# Mutations in a minibinder against a cupin domain-containing protein

Our target is a cupin domain-containing protein from Actinomycetes.

Target sequence: MTANLARMQKANFVDEDEYELITIGRITKRMVTLEGASALLVRFPVGASVTEDAVKTGILDTDMCPMPHVAYILQGSLGVRQRSGSEEEFSAGDLMMLPPEHEAWTVGDEDCVFIEFMRGTSDVYDYWPEH

Starting binder sequence: RELFKILGASSKEELLEKIVELAKKPGSTRDEDRSQAFKTFKENGNPVQLTAVVRRKPNKRDPRYDDRRASVFIQRGNEVTTYRFIVEKRR

In silico complex, binder last:
């Protein structure tokens, strides 16, 4: 499917009919999809972490997040540790790029909220078997 | 075609059944009107993450019946392919 980048497109993170909600323990992601791009509005509540909310819950079958991220921090701060041991803290106003394989946690007493961006494509099927 | 391979399905009906089964398995996250599931695997050594979300909503015209839809997101690096099965179910 070829994305039509000649058309203006929009989606919002408020209307439940426009985003897909993904929950990972206490962490929430609201995913919107346009032709050619997707974005996630991610919230790490105070106390949340990849270890507690994704690894220990069995959602990830690895010991840390295996996927890269590119995101803009809207609120709060996120601590990140790479498998190498390198650590960084990202705060509101930062553009964050995370390579694969990292641990992450909310820093401080405020929820961390960020928007993640991805390239993408989409297909729609009008069928769902009922039996 | 990739969903068939990833989920081990040989027909469209089997594919959709496996998506529903994946979202209902123990260890998946669920609330009253939706289910979700995750699968992480490798393609040529590169991590791939599949996320499935299945939602039920009462039909707007007749609330005795459910509308169901599923979204399957396959992330490879910073790219995602989204497959959506948007179906209004009538019985």
């Amino acid at each position: 499917m070829t994305a039509n980048l000649a058309r203006m497109q929009k989606a919002n993170f408020v209307d439940e009919d426009e985003y897909e909600l993904i929950t990972i323990g206490r962490i929430t992601k609201r995913m919107v999809t346009l032709e050619g791009a997707s974005a996630l509005l991610v919230r790490f509540p105070v106390g949340a972490s990849v270890t507690e909310d994704a690894v220990k819950t069995g959602i990830l079958d690895t010991d840390m997040c295996p996927m890269p991220h590119v995101a803009y921090i809207l609120q709060g701060s996120l601590g990140v540790r790479q498998r190498s041991g390198s650590e960084e803290e990202f705060s509101a106003g930062d553009l964050m790029m995370l390579p694969p394989e990292h641990e992450a946690w909310t820093v401080g007493d405020e929820d961390c909220v960020f928007i993640e961006f991805m390239r993408g494509t989409s297909d729609v099927y009008d069928y769902w078997p009922e039996h | 075609r990739e969903l068939f391979k990833i989920l081990g399905a040989s027909s469209k009906e089997e594919l959709l059944e496996k998506i529903v089964e994946l979202a209902k398995k123990p260890g998946s996250t669920r609330d009253e009107d939706r289910s979700q599931a995750f699968k992480t695997f490798k393609e040529n050594g590169n991590p791939v993450q599949l996320t499935a979300v299945v939602r039920r909503k009462p039909n707007k015209r007749d609330p005795r019946y459910d509308d169901r839809r599923a979204s399957v997101f396959i992330q490879r690096g910073n790219e995602v392919t989204t497959y959506r099965f948007i179906v209004e179910k009538r019985r």

Nothing here is measured: every structure and every outcome comes from a computational prediction.

## Trial 1: V48F+V80N

We begin with V48F+V80N, and predicted affinity is about unchanged. On binder strand 4, Asn80 keeps valine's backbone hydrogen bonds and its packing against target Met31 and Met118, adding a hydrogen bond to target Ser38. Phe48, on strand 2, only grazes target Met67. Gains and losses elsewhere may cancel, and the starting design remains the current lead.

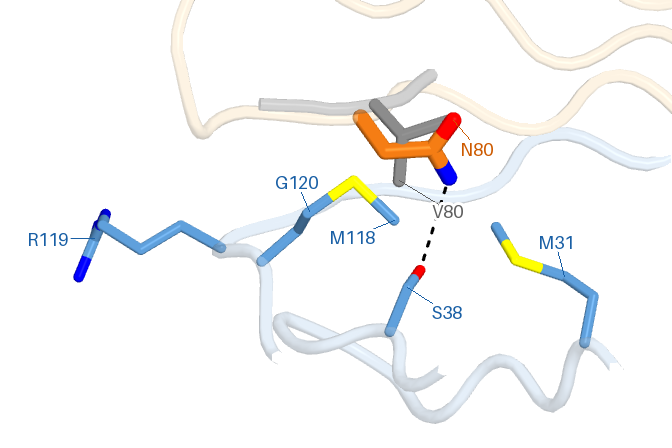
V80N, with the old side chain gray, the new one orange, and target Met31, Ser38 and Met118 blue. In every panel, a dashed line is a polar contact in that particular model; the text goes by what most predictions agree on, which may be fewer bonds.

## Trial 2: L16I+G77S

With L16I+G77S, predicted affinity falls sharply. In the current lead, Leu16 on helix 2 rests against target Tyr127, and loop residue Gly77 brushes target Met67 and Pro68. The variant cannot be placed reliably. Isoleucine may suit the helix poorly, or the turn may need glycine's flexibility; we cannot separate the two.

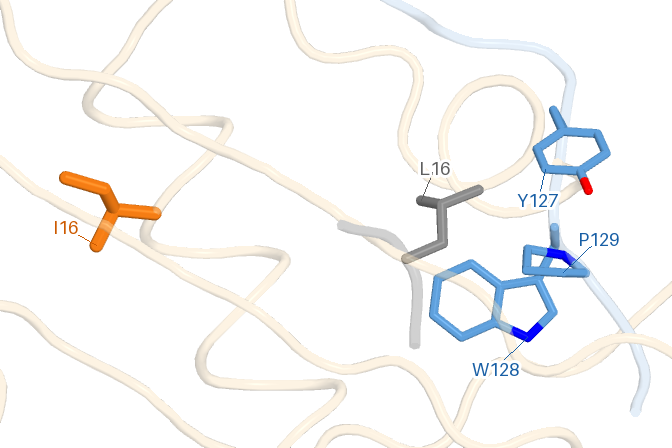
L16I laid onto the earlier design's pose, near target Tyr127, Trp128 and Pro129.

## Trial 3: T81N+V87M

T81N+V87M is level with the current lead by the score and is not kept. Both mutations lie on binder strand 4. Asn81 turns a light touch on target Thr121 into a hydrogen bond, while position 87 trades target Tyr127 for Trp128. Binder Arg34 loses its hydrogen bond to target Thr23, so this looks like an even exchange.

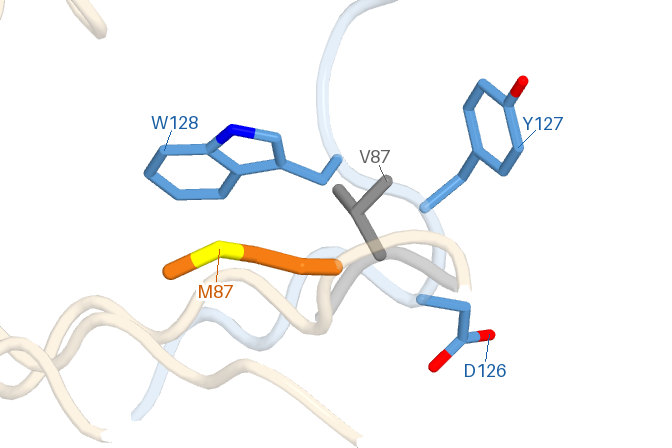
V87M beside target Asp126, Tyr127 and Trp128.

## Trial 4: T40H+V48R

T40H+V48R is computed to be unfavorable. Beforehand, binder Thr40 on strand 1 just reaches target Leu60 and Pro66, and binder Val48 has no consistent partner. The variant has no dependable binding geometry to inspect. Replacing a strand-favoring valine with a long, charged arginine might disturb the binder, but either mutation could be responsible.

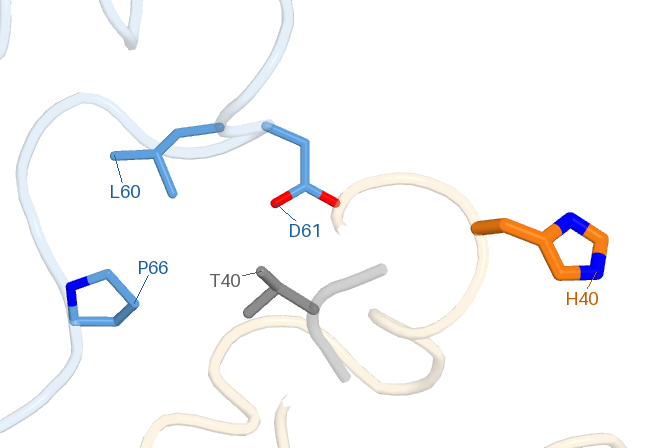
T40H superimposed on the earlier design's pose, with target Leu60, Asp61 and Pro66.

## Trial 5: Q49L+T51I

Next comes Q49L+T51I, where predicted affinity holds steady. These two positions on binder strand 2 become hydrophobic but keep their partners, target Met67 and Ile22 respectively. Binder Arg55 loses a hydrogen bond to the backbone of target Glu16. Greasier side chains apparently add little here, and the current lead stands.

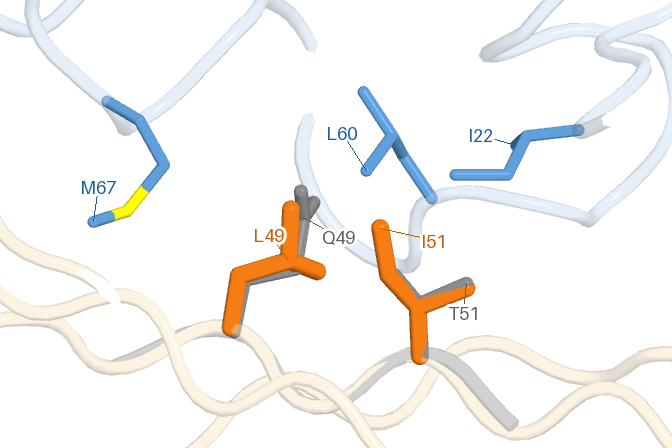
Q49L+T51I with target Ile22, Leu60 and Met67.

## Trial 6: T40F+A70V

For T40F+A70V, predicted affinity rises, and this becomes the current lead. Where threonine hardly reaches the target, Phe40 lies against its Ile59, Leu60 and Pro66, a nonpolar patch suited to an aromatic ring. Binder Gly27 and Thr29 also gain hydrogen bonds to target Thr57 and Thr23. Position 70, on strand 3, makes no lasting contact either way, but valine might steady the strand, so the credit belongs to the pair.

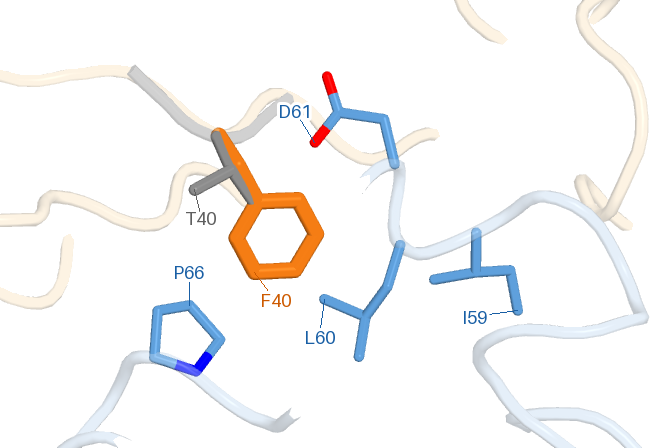
T40F among target Ile59, Leu60, Asp61 and Pro66.

## Trial 7: F73L+T82V

F73L+T82V is inferior by the score. On binder strand 3, Leu73 keeps target Ile22 and Met31 but loses the ring's contact with Glu20. On strand 4, Thr82 sits against target Thr33 and Asp123, whereas valine only skims that surface. Looser packing at either position could explain the decline.

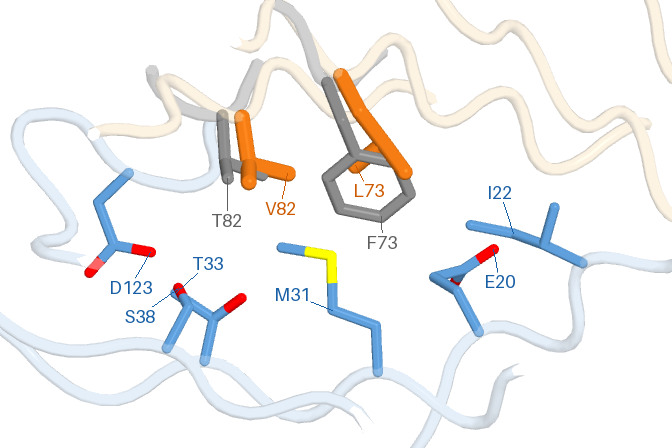
F73L+T82V with target Glu20, Ile22, Met31, Thr33 and Asp123.

## Trial 8: F38I

Now take F38I alone: predicted affinity is far lower. Phe38, on binder strand 1, spans target Ile22, Ile24 and Ile59, and with isoleucine there the prediction settles on no convincing complex. In this sequence background, the smaller side chain may cover too little of that hydrophobic surface.

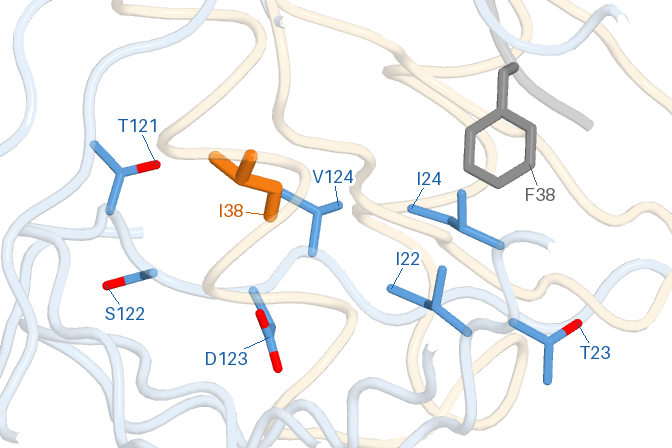
F38I laid onto the earlier design's pose, with target residues including Ile22, Thr23 and Ile24.

## Trial 9: R1M

R1M is computed to be favorable and joins the current lead. At the binder's N-terminus, arginine brushes target Asp126, while methionine finds no regular partner. Binder Arg34 and Arg69 also lose polar contacts, including the salt bridge from Arg69 to target Glu20. The contacts do not explain this gain.

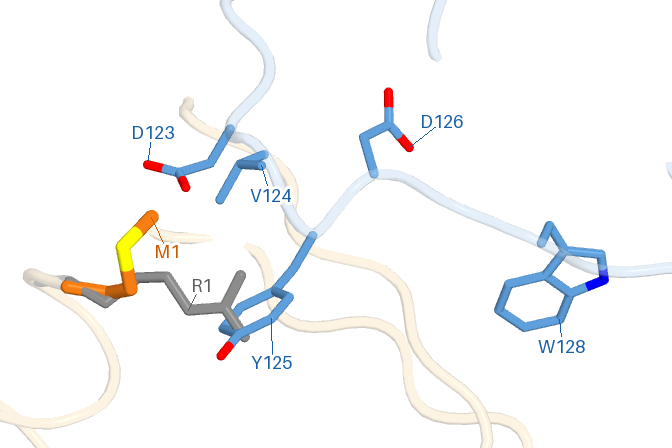
R1M near the target stretch from Asp123 to Asp126, and Trp128.

## Trial 10: T81L

T81L leaves predicted affinity much as it is, and we do not carry it forward. On binder strand 4, threonine's hydrogen bond to target Thr121 gives way to leucine packing against the same residue. Either kind of contact seems acceptable there.

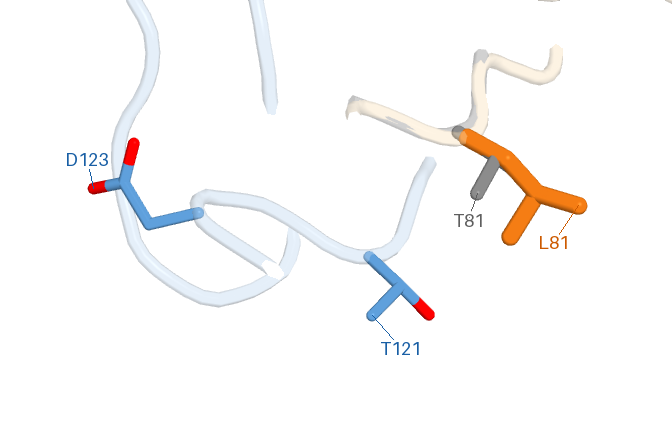
T81L beside target Thr121 and Asp123.

## Trial 11: N59S

N59S is computed to be neutral. Neither asparagine nor serine in this binder loop engages the target consistently, which fits the result, although binder Thr29 loses its hydrogen bond to target Thr23. The current lead keeps Asn59.

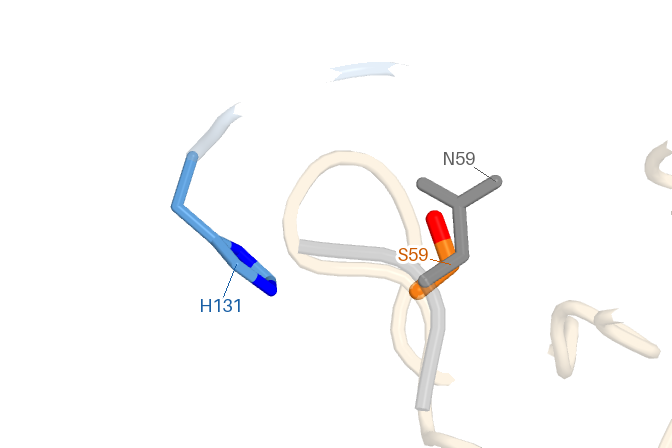
N59S shown with target His131.

## Trial 12: V48S

With V48S, predicted affinity decreases steeply. Binder Val48 makes only glancing contact with target Met67, yet the serine variant has no trustworthy placement. Recall that phenylalanine here belongs to a neutral pair and arginine to an unfavorable one. A reasonable inference is that strand 2 needs a hydrophobic residue here to support the binder's own structure.

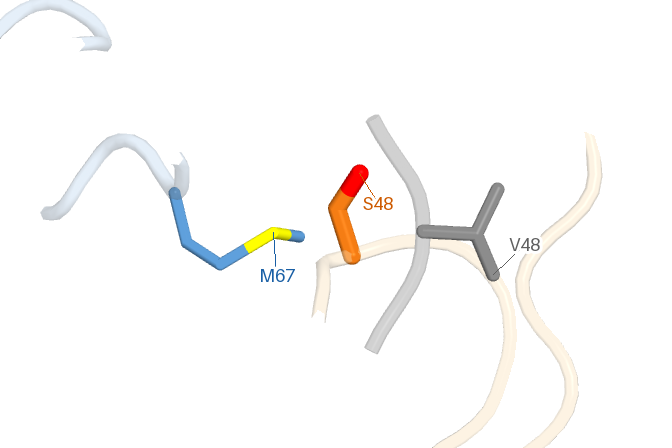
V48S superimposed on the earlier design's pose, beside target Met67.

## Trial 13: I86M

I86M makes no appreciable difference to predicted affinity. On binder strand 4, the flexible methionine reaches target Trp128, whereas isoleucine has no persistent contact in the current lead. An added contact need not improve a design, and Ile86 stays.

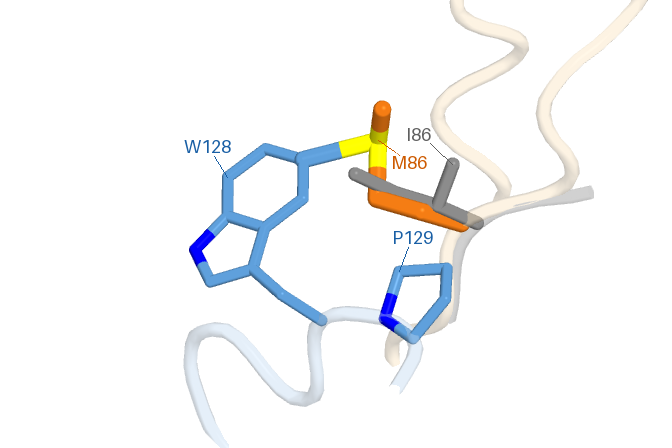
I86M with target Trp128 and Pro129.

## Trial 14: M1W+R55N

M1W+R55N roughly ties with the current lead by the score and is set aside. Unlike methionine, the binder's terminal Trp1 lies along target Asp123, Val124 and Tyr125, with a hydrogen bond to Asp123. On strand 2, Arg55 has a salt bridge to target Glu20 and hydrogen bonds to the target backbone at Glu16 and Tyr19; asparagine offers just a hydrogen bond to Glu20. One change may offset the other.

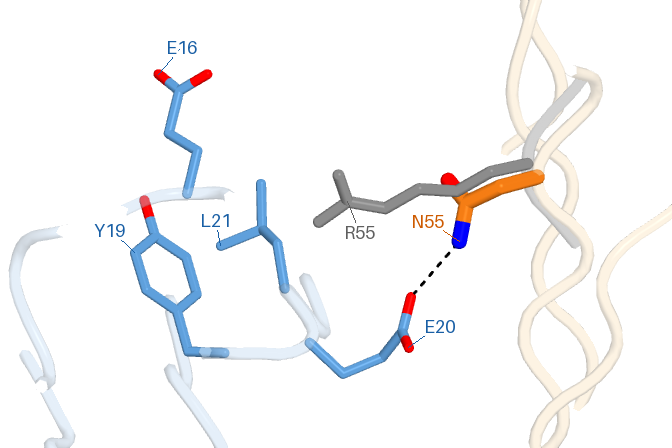
R55N among target Glu16, Tyr19, Glu20 and Leu21.

## Trial 15: R34V+T51L

Under R34V+T51L, predicted affinity falls. Arg34, on binder strand 1, leans on target Leu21 and hydrogen-bonds to its backbone; the short valine does neither. Binder Leu51 still meets target Ile22, but binder Phe73 no longer does. The cost could come from the missing arginine, from crowding by leucine, or from both.

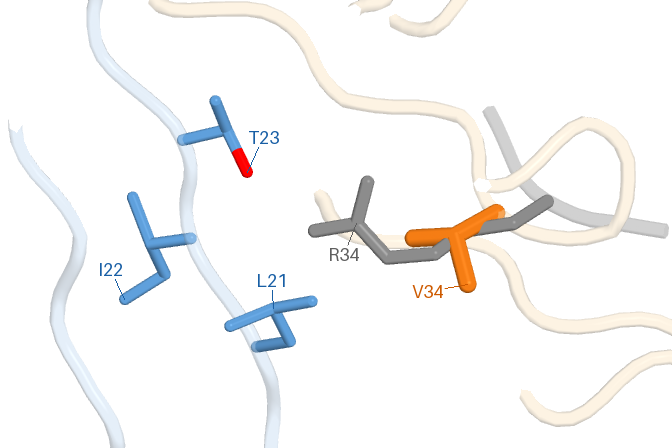
R34V beside target Leu21, Ile22 and Thr23.

## Trial 16: F40H+T81V

F40H+T81V is computed to be about neutral, so the current lead is unchanged. Binder His40 gives up some of phenylalanine's packing but keeps target Leu60 and hydrogen-bonds to the backbone of target Ile59. Binder Val81 lacks the hydroxyl and loses the hydrogen bond to target Thr121. Since histidine is tolerated here, suspicion in trial 4 shifts toward V48R, though the backgrounds differ.

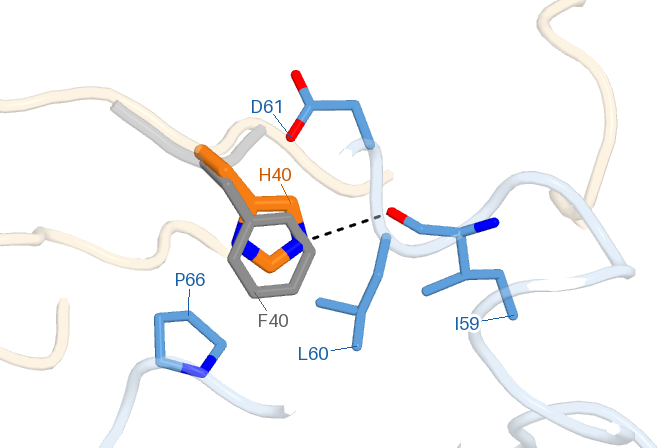
F40H with target Ile59, Leu60, Asp61 and Pro66.

## Trial 17: T81L+F85K

For T81L+F85K, predicted affinity is lower. On binder strand 4, Phe85 lightly touches target Tyr125, Tyr127 and Trp128; lysine engages none of them, and Leu81 loses threonine's hydrogen bond to target Thr121. The binder shifts, breaking the salt bridge from its Arg55 to target Glu20. Because T81L alone is neutral, F85K is the likelier cause, perhaps by removing a ring that helps position the strand.

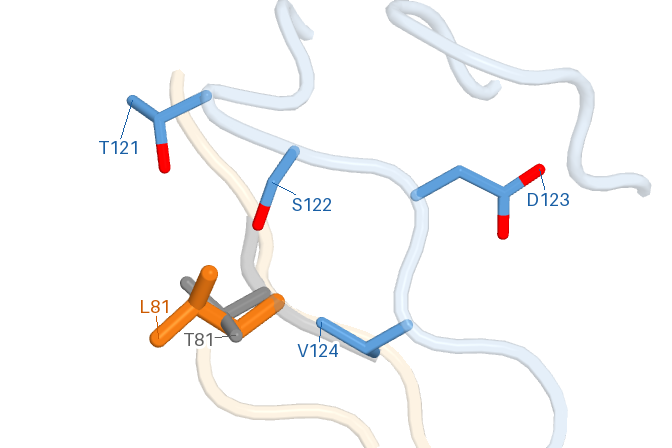
T81L alongside target Thr121, Ser122, Asp123 and Val124.

## Trial 18: Q75F

With Q75F, predicted affinity scarcely moves. On binder strand 3, glutamine lies against target Met67 and Met118, while phenylalanine meets target Met31 and Met118. Swapping one methionine partner for another appears to gain nothing, and Gln75 remains.

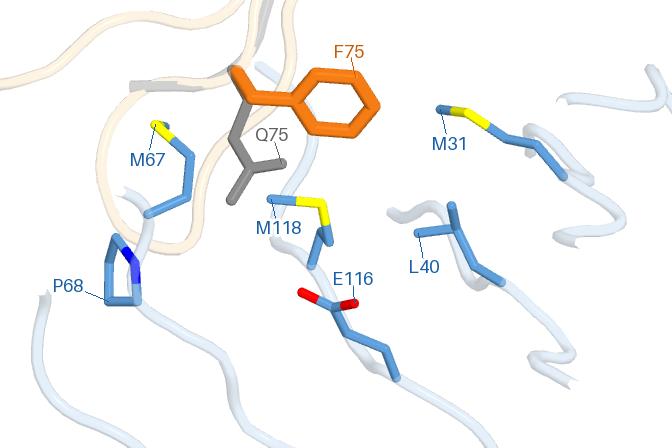
Q75F among target residues including Met31, Met67 and Met118.

## Trial 19: S28N+F38I

S28N+F38I is superior by the score and becomes the current lead. Binder Ile38 retains target Ile24 and Ile59 but lets go of Ile22. In a binder loop, Asn28 grazes target Ile59, where serine has no stable contact. Elsewhere, binder Phe40 adds target Met67, and binder Arg84 gains a backbone hydrogen bond with target Asp126.

Remember that F38I alone is strongly unfavorable in trial 8. This variant differs from that one by both R1M and S28N, so we cannot credit Asn28 alone, and its faint contact does not explain the reversal. The effect of a mutation can depend on the sequence around it.

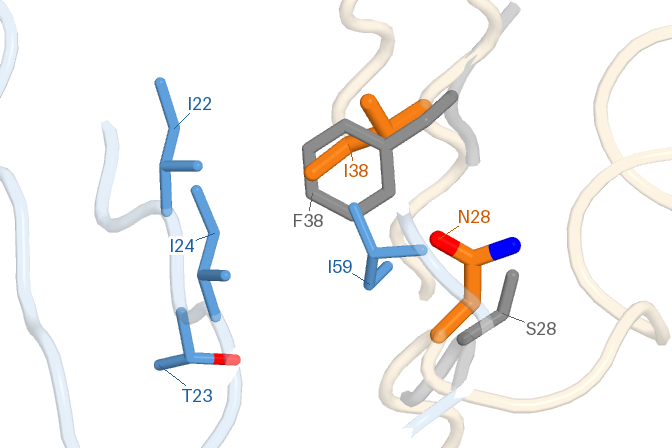
S28N+F38I with target Ile22, Thr23, Ile24 and Ile59.

## The design with R1M+S28N+F38I+T40F+A70V

The best design overall carries the mutations from trials 6, 9 and 19. Its predicted affinity is far higher than the starting design's, and its interface is modelled with confidence.

Final binder sequence: MELFKILGASSKEELLEKIVELAKKPGNTRDEDRSQAIKFFKENGNPVQLTAVVRRKPNKRDPRYDDRRVSVFIQRGNEVTTYRFIVEKRR

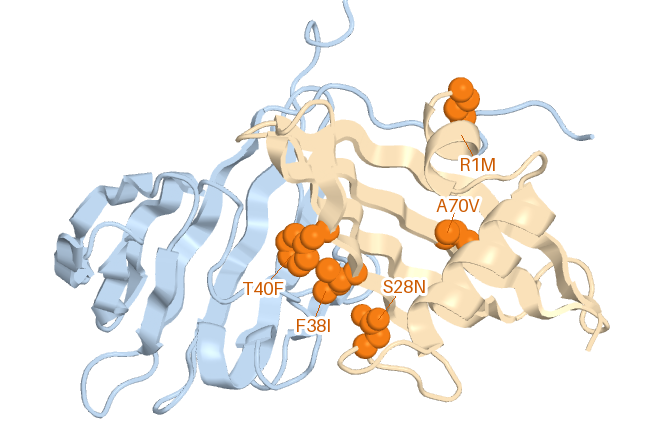
The whole final complex, with the target pale blue, the binder pale orange, and side chains that differ from the start as orange spheres.

## What this target wants from a binder

The predictions favor a binder sheet that pairs edge to edge with the target and covers its hydrophobic patches. Binder Asn78, Val80 and Arg84 make backbone hydrogen bonds along the target stretch from Arg119 to Asp126. Position 40 does well with a ring against target Ile59 and Leu60, either phenylalanine or, in one pairing, histidine. Position 38 suits a hydrophobic side chain over target Ile24 and Ile59, with the preferred size depending on context. Binder Phe73 and Thr82, against target Met31 and Thr33, are best kept together.

Around this packing, the favored design keeps polar contacts: binder Arg34 and Gln36 with target Leu21 and Thr23, and positively charged Arg55 and Lys57 with target Glu20 and Asp17. Binder positions 49, 75, 81 and 86 accept the substitutions tried without a predicted gain.

The predictions argue against a polar or charged residue at binder position 48, and against the pairs L16I+G77S, F73L+T82V, R34V+T51L and T81L+F85K. They favor keeping binder Val48, and probably Phe85, hydrophobic, even where those side chains hardly meet the target.